Biochemist: The target is an MGMT family protein from Brevibacterium, possibly a single domain of it: MKQHAEPDDERHLAVRDAVRSVPAGAVATYGDIGKMVGIGPRQAGRLVGMNADRAPWWRVVYADGSPATCHSGTAPSLLQAEGVGFDGTRVDMRAHRFANRVEDGTDDRVESDAHRQGRSATSAR

The starting design is an antibody Fv: VH: QVQLVQSGAEVKKPGSSVKVSCKASGGTFSKRSIIWVRQAPGQGLEWMGRIIIKNDTINYAQKFQGRVTITADKSTTTAYMELSSLRSEDTAVYYCARAYAFFPSNGLDDWGQGTLVTVSS VL: DIQMTQSPSTLSASVGDRVTITCRASQSVSIWLAWYQQKPGKAPKLLIYKASSLQSGVPSRFSGSGSGTEFTLTISSLQPDDFATYYCQQLTDVPLTFGQGTKLEIK

Here is the predicted structure of the unmutated complex.
């Protein structure tokens, strides 16, 4: 495996920073992370997992408030230590969901349709 | 065409505050981050802090924590940096710059013209 | 915080010379390193990002290399317009620290 031929993808690091933007005491869904950086929730989930050693992965939950199950199920304990409340086994999303203030939209690093299709940045075709 | 235009030079007394504005024209303000960098006379570049416009996430360099406040107004596409409890050592040119939100993979690709703040008694 | 150390602090050279400026990080920054040029009284200008990617409009005599902790900026044939101060910056994590700068002067 080539070491420098596989530096972290910029989307990978954008997801790291999006997860890091979620403060202690708050949570985001995988869909919320995806909206921050302009990707779908399935891809967001994979990239959150890949950043688990360098971002607060436990603050990212499923849409229904279910915590991540990786790391031997330690996410509930980490969330509770940060003051996150639960309704049964699920995070109280009404009280703790950070994305309530996140605007829909794509990250600037997601190229415009023109760039992705080889058109100039001044054309919106 | 993206342009960052900063407010004009200021002369301040020690102990006061200064608020520098950075107006962005063109582009997608809400999809970028704005970064503040200062440069004392004859010295290097010093990163002060950043705001991710999309979700108002702010990071400060530890040196400025407690004295700097970074904000943005999406309706006017303007970012602000306020530095309080000014000292003579805060005499510098203050720059705003723009980067991709969340991860600045392409560096600080646009810069304002700089704002000279002189702190003297 | 990741410390960025440039060398040399000052470099004297003549037009036509090949010059190399180095930047060392206190821990790995992968490829997330940018280079800037600054002339007196002006804002910095981005030259290189991702260690080796040339910014649009920057002459091809500029090149960057390195990964991890050690990086170089090279000017293959120095032109009069290249006498300036050069800064590296790591982009891996906040604070996005700069090197202390390298002043490139005419010999």
């Amino acid at each position: 495996m080539k070491q420098h031929a596989e530096p972290d993808d910029e989307r990978h690091l954008a997801v790291r920073d999006a997860v890091r933007s979620v403060p202690a005491g708050a949570v985001a869904t995988y869909g919320d992370i995806g909206k921050m950086v302009g990707i779908g929730p399935r891809q967001a989930g994979r990239l959150v997992g890949m950043n688990a050693d360098r971002a607060p992965w436990w603050r990212v939950v499923y849409a229904d408030g279910s915590p991540a199950t990786c790391h031997s199920g330690t996410a509930p304990s980490l969330l509770q230590a940060e003051g996150v409340g639960f309704d049964g086994t699920r995070v109280d999303m009404r009280a703790h969901r950070f994305a309530n203030r996140v605007e829909d939209g794509t990250d600037d690093r997601v190229e415009s349709d023109a760039h992705r299709q080889g058109r100039s940045a001044t054309s919106a075709r | 065409q993206v342009q960052l235009v900063q407010s004009g030079a200021e002369v301040k007394k020690p102990g006061s505050s200064v608020k520098v504005s950075c107006k962005a024209s063109g582009g997608t303000f809400s999809k970028r981050s704005i970064i503040w960098v200062r440069q004392a006379p004859g010295q290097g570049l010093e990163w002060m802090g950043r705001i991710i416009i999309k979700n108002d996430t702010i990071n400060y360099a530890q040196k400025f924590q407690g004295r700097v406040t970074i904000t943005a107004d999406k309706s006017t596409t303007t970012a602000y940096m306020e530095l309080s409890s000014l000292r003579s050592e805060d005499t510098a040119v203050y720059y705003c710059a723009r980067a991709y939100a969340f991860f600045p993979s392409n560096g600080l690709d646009d810069w304002g013209q700089g704002t000279l703040v002189t702190v003297s008694s | 915080d990741i410390q960025m150390t440039q060398s040399p602090s000052t470099l004297s050279a003549s037009v036509g010379d090949r010059v190399t400026i180095t930047c060392r990080a206190s821990q790995s920054v992968s490829i997330w390193l940018a280079w800037y040029q600054q002339k007196p009284g002006k804002a910095p200008k981005l030259l290189i990002y991702k260690a080796s990617s040339l910014q649009s409009g920057v002459p091809s005599r500029f090149s960057g290399s390195g990964s991890g902790t050690e990086f170089t900026l090279t000017i293959s044939s120095l032109q009069p317009d290249d006498f300036a101060t050069y800064y590296c910056q790591q982009l891996t994590d906040v604070p996005l620290t700069f090197g202390q700068g390298t002043k490139l002067e005419i010999k």

Structural biologist: All the structures and binding effects here are computed predictions, and none is an experimental finding.

Biochemist: Numbering each chain sequentially, the first round is VH S105V + VL D93Y. Is this variant predicted to bind more strongly?

Structural biologist: No, it appears to bind far more weakly. In the starting design, VH S105 in CDR-H3 hydrogen-bonds to the target's E10, and VL D93 in CDR-L3 forms a salt bridge with the target's R20. Valine has no hydroxyl and tyrosine no negative charge, and the variant has no reliable placement on the target. Either loss could be responsible, and both original residues stay.

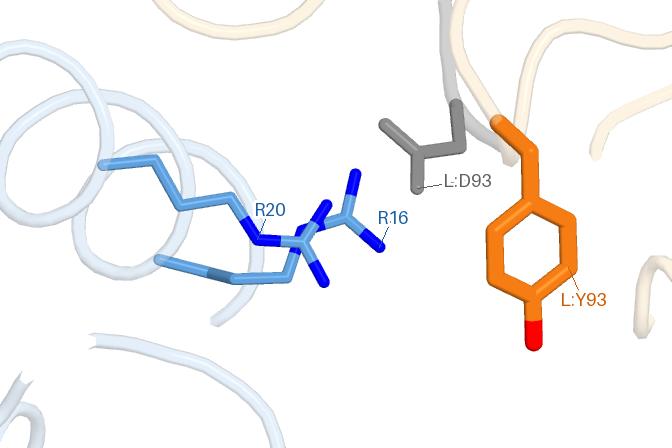
VL D93Y near the target's R16 and R20, laid onto the earlier pose, with the old side chain gray, the new one orange and target residues blue. Dashes in these pictures mark polar contacts in a single prediction; the discussion ignores those that don't recur across predictions.

Biochemist: What is the expected affinity change for VL K50Q?

Structural biologist: A large predicted decrease. VL K50, in CDR-L2, makes a salt bridge with the target's E10. Glutamine is polar but neutral, and with it no dependable binding arrangement emerges. The positive charge seems to help hold the starting design against this acidic spot, so the lysine is kept.

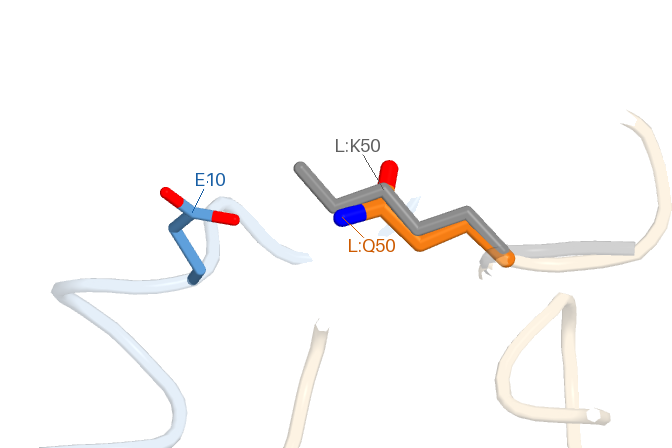
VL K50Q beside the target's E10, laid onto the earlier pose.

Biochemist: Could VH N106R weaken the interaction?

Structural biologist: Unlikely; it is predicted to strengthen it. Neither asparagine nor arginine at this CDR-H3 position touches the target consistently, though the binder shifts in its seat. Extra positive charge near an acidic stretch might help, but the contacts do not explain the gain. This becomes the best design so far.

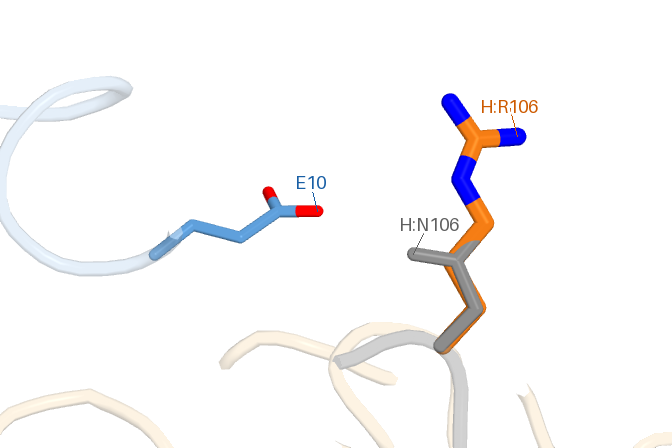
VH N106R with the target's E10.

Biochemist: On that background, is VL T92Y predicted to bind more strongly?

Structural biologist: Yes, it appears to bind much more strongly. The threonine, in CDR-L3, offers only a backbone hydrogen bond to the target's R16. Tyrosine keeps that bond, adds hydrogen bonds to the target's D8 and R54, and packs against its D8 and L13. A long aromatic side chain with a polar tip plausibly suits a spot where a leucine lies among charged residues.

The binder also shifts, and VL W32 gains a hydrogen bond to the backbone of the target's D8. The VL K50 salt bridge drops out, so that pairing is evidently dispensable here. VL T92Y is carried forward.

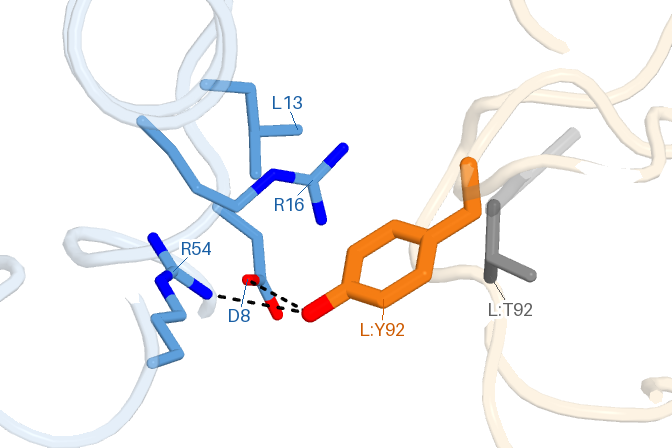
VL T92Y with the target's D8, L13, R16 and R54.

Biochemist: What affinity change is expected from VH K31Y?

Structural biologist: A large decrease is predicted. The lysine, in CDR-H1, has no stable contact at this stage. Tyrosine hydrogen-bonds to the target's D32 and packs against its K35, M36 and F98, but with the binder docked differently. Those contacts seem a poor trade for the previous arrangement, and the lysine stays.

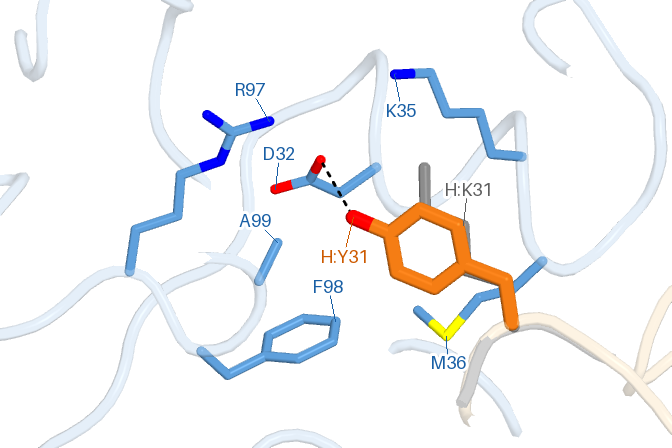
VH K31Y with the target's D32, K35, M36 and F98, the old binder laid onto the new pose.

Biochemist: Could VH F103V weaken binding?

Structural biologist: Yes, the prediction is much weaker binding. VH F103, in CDR-H3, rests on L13 and A14, a nonpolar patch on a target helix. Valine is also hydrophobic but much shorter, and the variant finds no convincing fit. The patch probably needs the reach and breadth of the ring, which is retained.

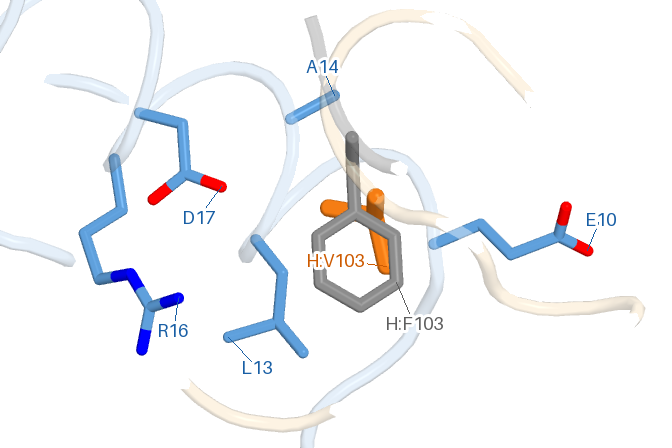
VH F103V with the target's L13, A14 and D17.

Biochemist: Is VH F102R + VH F103V predicted to bind more strongly than the best design so far?

Structural biologist: No, it appears far weaker, again with no trustworthy placement. VH F102 lies against the target's D17, A18, S21 and M36, so this variant removes both neighboring CDR-H3 rings. Arginine might in principle pair with the aspartate, but it does not rescue the design. Since VH F103V is already so damaging alone, the arginine's own effect is unknown. Neither is adopted.

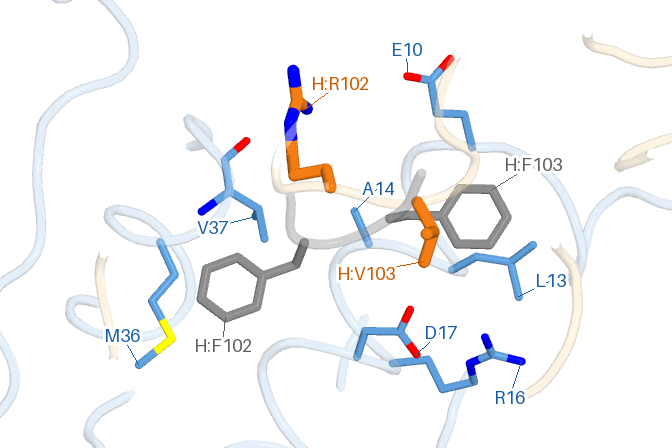
VH F102R + VH F103V with the target's L13, A14, D17 and M36, laid onto the earlier pose.

Biochemist: What is the expected affinity change for VH K31H + VL Y92N?

Structural biologist: A steep predicted drop. Histidine at VH 31, like lysine, makes no lasting contact. Asparagine at VL 92 keeps only the backbone bond to the target's R16, giving up the tyrosine's contacts with D8, L13 and R54. The binder shifts and VL W32 loses its bond to the target's D8, while the VL K50 salt bridge returns and VH F102 picks up the target's A14.

This resembles a reversal of the VL T92Y gain, suggesting that asparagine is too short, though the histidine may contribute. Both are discarded.

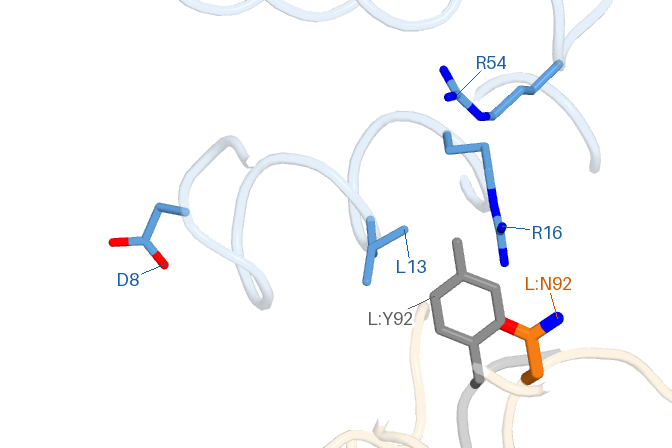
VL Y92N with the target's D8, L13, R16 and R54.

Biochemist: Could VH T57D + VH F102L weaken the interaction?

Structural biologist: Yes, it is predicted to weaken it greatly, leaving no well-defined complex. VH T57, in CDR-H2, packs against the target's S21, and aspartate brings a charge to that neutral contact. Leucine keeps VH 102 hydrophobic but lacks the flat ring that reaches from the target's D17 to M36. Either could be costly, and the best design so far is unchanged.

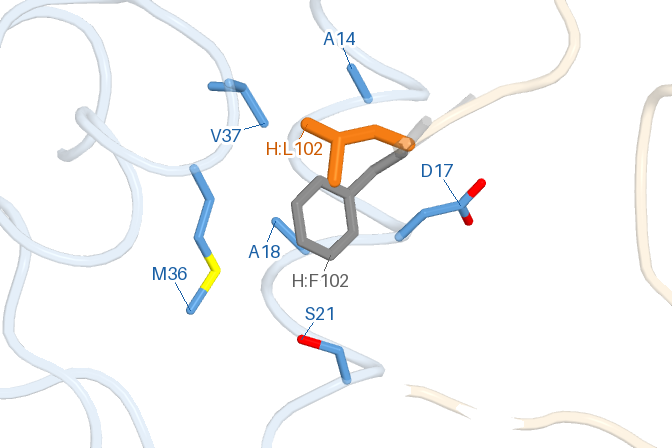
VH F102L with the target's D17, A18, S21 and M36, laid onto the earlier pose.

Biochemist: Is VL W32I predicted to improve binding?

Structural biologist: No, it appears to bind far more weakly. This CDR-L1 tryptophan covers the target's D9, E10 and L13 and hydrogen-bonds to the backbone of D8. Isoleucine, smaller and unable to hydrogen-bond through its side chain, touches only L13.

As the binder shifts, VL Y92 loses the target's D8, and VH F103 trades the target's L13 for E10. The VL K50 salt bridge reappears and VH F102 reaches the target's V37, without making up the difference. The tryptophan seems to support its neighbors' contacts too, and it stays.

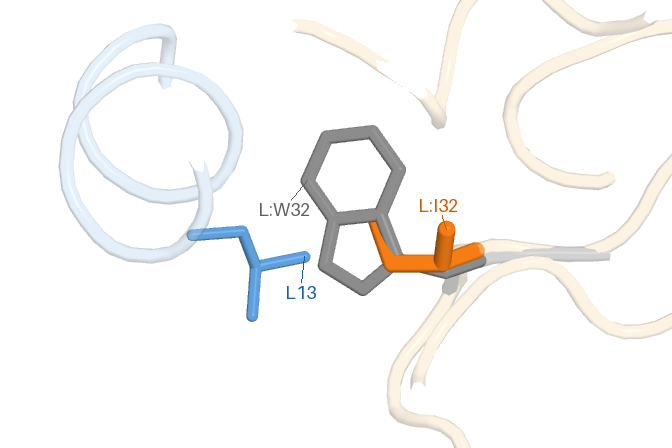
VL W32I with the target's L13, the old binder laid onto the new pose.

Biochemist: What affinity change is expected for VH F102I + VL W32H?

Structural biologist: A predicted decrease, though milder than with VL W32I. Histidine preserves the bond to the backbone of the target's D8 and the packing on E10 and L13, losing only D9. Isoleucine at VH 102 still meets the target's D17 and A18 but no longer reaches S21 or M36. The VL K50 salt bridge forms again.

A ring that can hydrogen-bond may be a partial substitute at VL 32, but both side chains cover less surface, and their effects cannot be separated. Neither is kept.

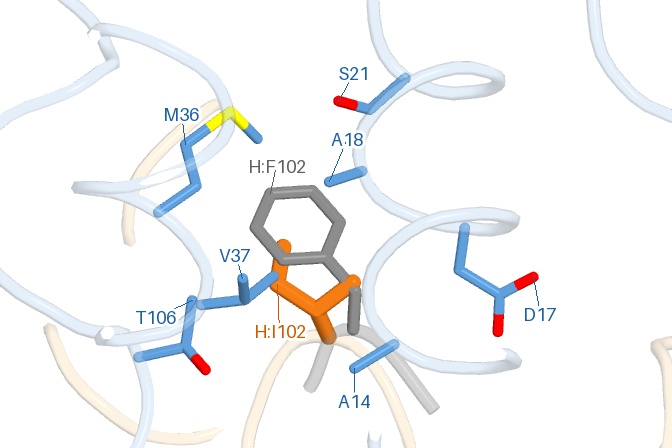
VH F102I with the target's D17, A18, S21 and M36.

Biochemist: Could VH K54Y + VH T57S weaken binding?

Structural biologist: Unlikely; the pair is predicted to strengthen it. Both lie in CDR-H2. By now VH K54 only grazes the target around K35, M36 and residues 102 to 104, whereas tyrosine packs against M36, and aromatic rings generally sit well on methionine. Serine keeps the threonine's contact with the target's S21. Elsewhere, VH K31 gains packing on the target's D108, and VL K50 regains its salt bridge with E10.

The tyrosine is a tempting explanation, but neither substitution appears alone. Together they make the new best design so far.

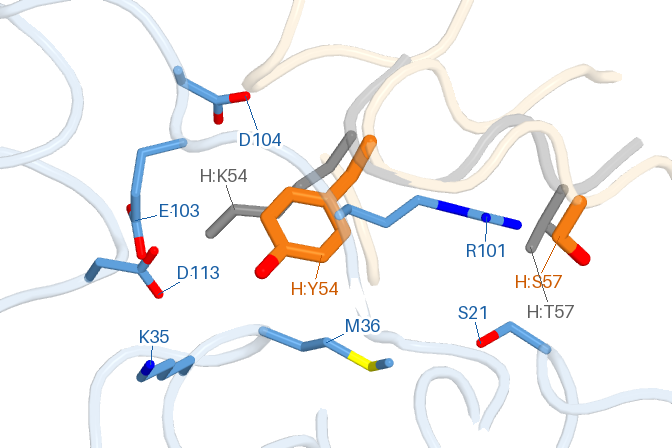
VH K54Y + VH T57S with the target's S21, K35 and M36.

Biochemist: Is VH K31R + VH F102R predicted to bind more strongly than that?

Structural biologist: No, it appears to bind much more weakly. VH K31 now lies against the target's D107 and D108 and hydrogen-bonds to the D108 backbone, while VH F102 holds its usual patch. With two arginines, the binder docks differently. VH R31 forms a salt bridge with the target's E111, and VH R102 packs on its A95 and H96, bonding to the A95 backbone.

A charged side chain may be unwelcome beside the target's A18 and M36, though the effect could come from either substitution. Both are dropped.

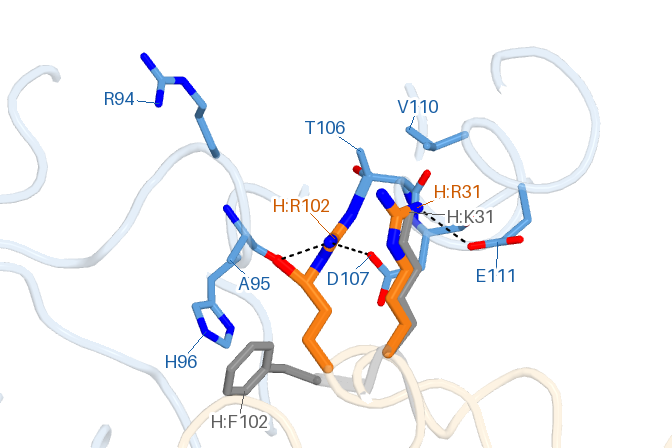
VH F102R + VH K31R with the target's A95, H96 and E111, the old binder laid onto the new pose.

Biochemist: What is the expected affinity change for VH T28S?

Structural biologist: None to speak of, by the prediction. The threonine, in CDR-H1, only brushes the target's D108. Serine hydrogen-bonds to the target's D107, but VH K31 loses its packing on D108, so gain and loss may cancel. The threonine remains.

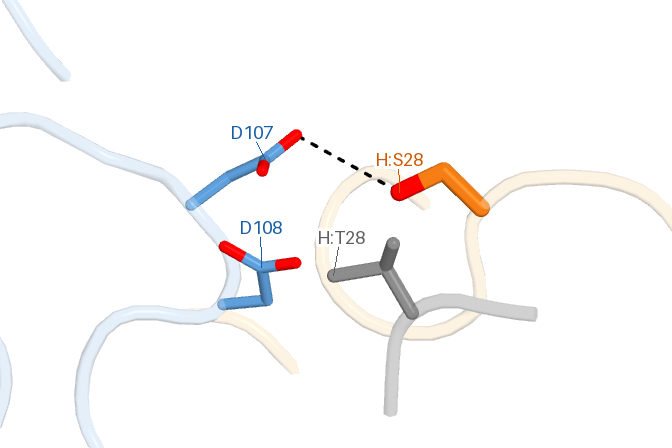
VH T28S with the target's D107 and D108.

Biochemist: Which design is best overall?

Structural biologist: The one carrying VH K54Y + VH T57S + VH N106R + VL T92Y. It has a confidently modelled interface and is predicted to bind far more strongly than the start. Its sequence is: VH: QVQLVQSGAEVKKPGSSVKVSCKASGGTFSKRSIIWVRQAPGQGLEWMGRIIIYNDSINYAQKFQGRVTITADKSTTTAYMELSSLRSEDTAVYYCARAYAFFPSRGLDDWGQGTLVTVSS VL: DIQMTQSPSTLSASVGDRVTITCRASQSVSIWLAWYQQKPGKAPKLLIYKASSLQSGVPSRFSGSGSGTEFTLTISSLQPDDFATYYCQQLYDVPLTFGQGTKLEIK

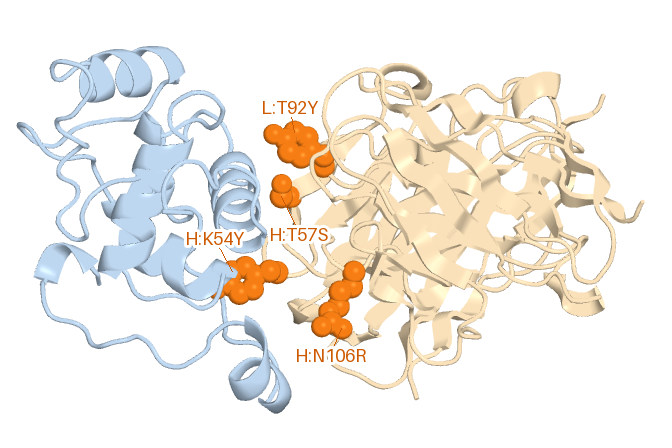
The final complex, with the target pale blue, the binder pale orange and the side chains that differ from the start as orange spheres.

Biochemist: So what does this target want from a binder?

Structural biologist: The predictions favor aromatic side chains along the target's helix from E10 to S21 and the loop before it. Single substitutions make the clearest case for phenylalanine at VH 103 on the target's L13 and A14, tryptophan at VL 32 over its D8 to L13, and tyrosine at VL 92 reaching its D8 and R54. Phenylalanine at VH 102 and tyrosine at VH 54, both on the target's M36, are favored too, though only on evidence from paired substitutions.

Around those rings, the predictions favor keeping VL K50 and VH S105 facing the target's E10, VL D93 opposite its R20, a small neutral residue at VH 57 by its S21, and VH K31 beside its D107 and D108. Arginine at VH 106 helps without a steady contact, while VH 28 accepts threonine or serine. They disfavor shrinking the rings, removing the charge at VL 50, and gaining new contacts at the price of moving the binder off this surface.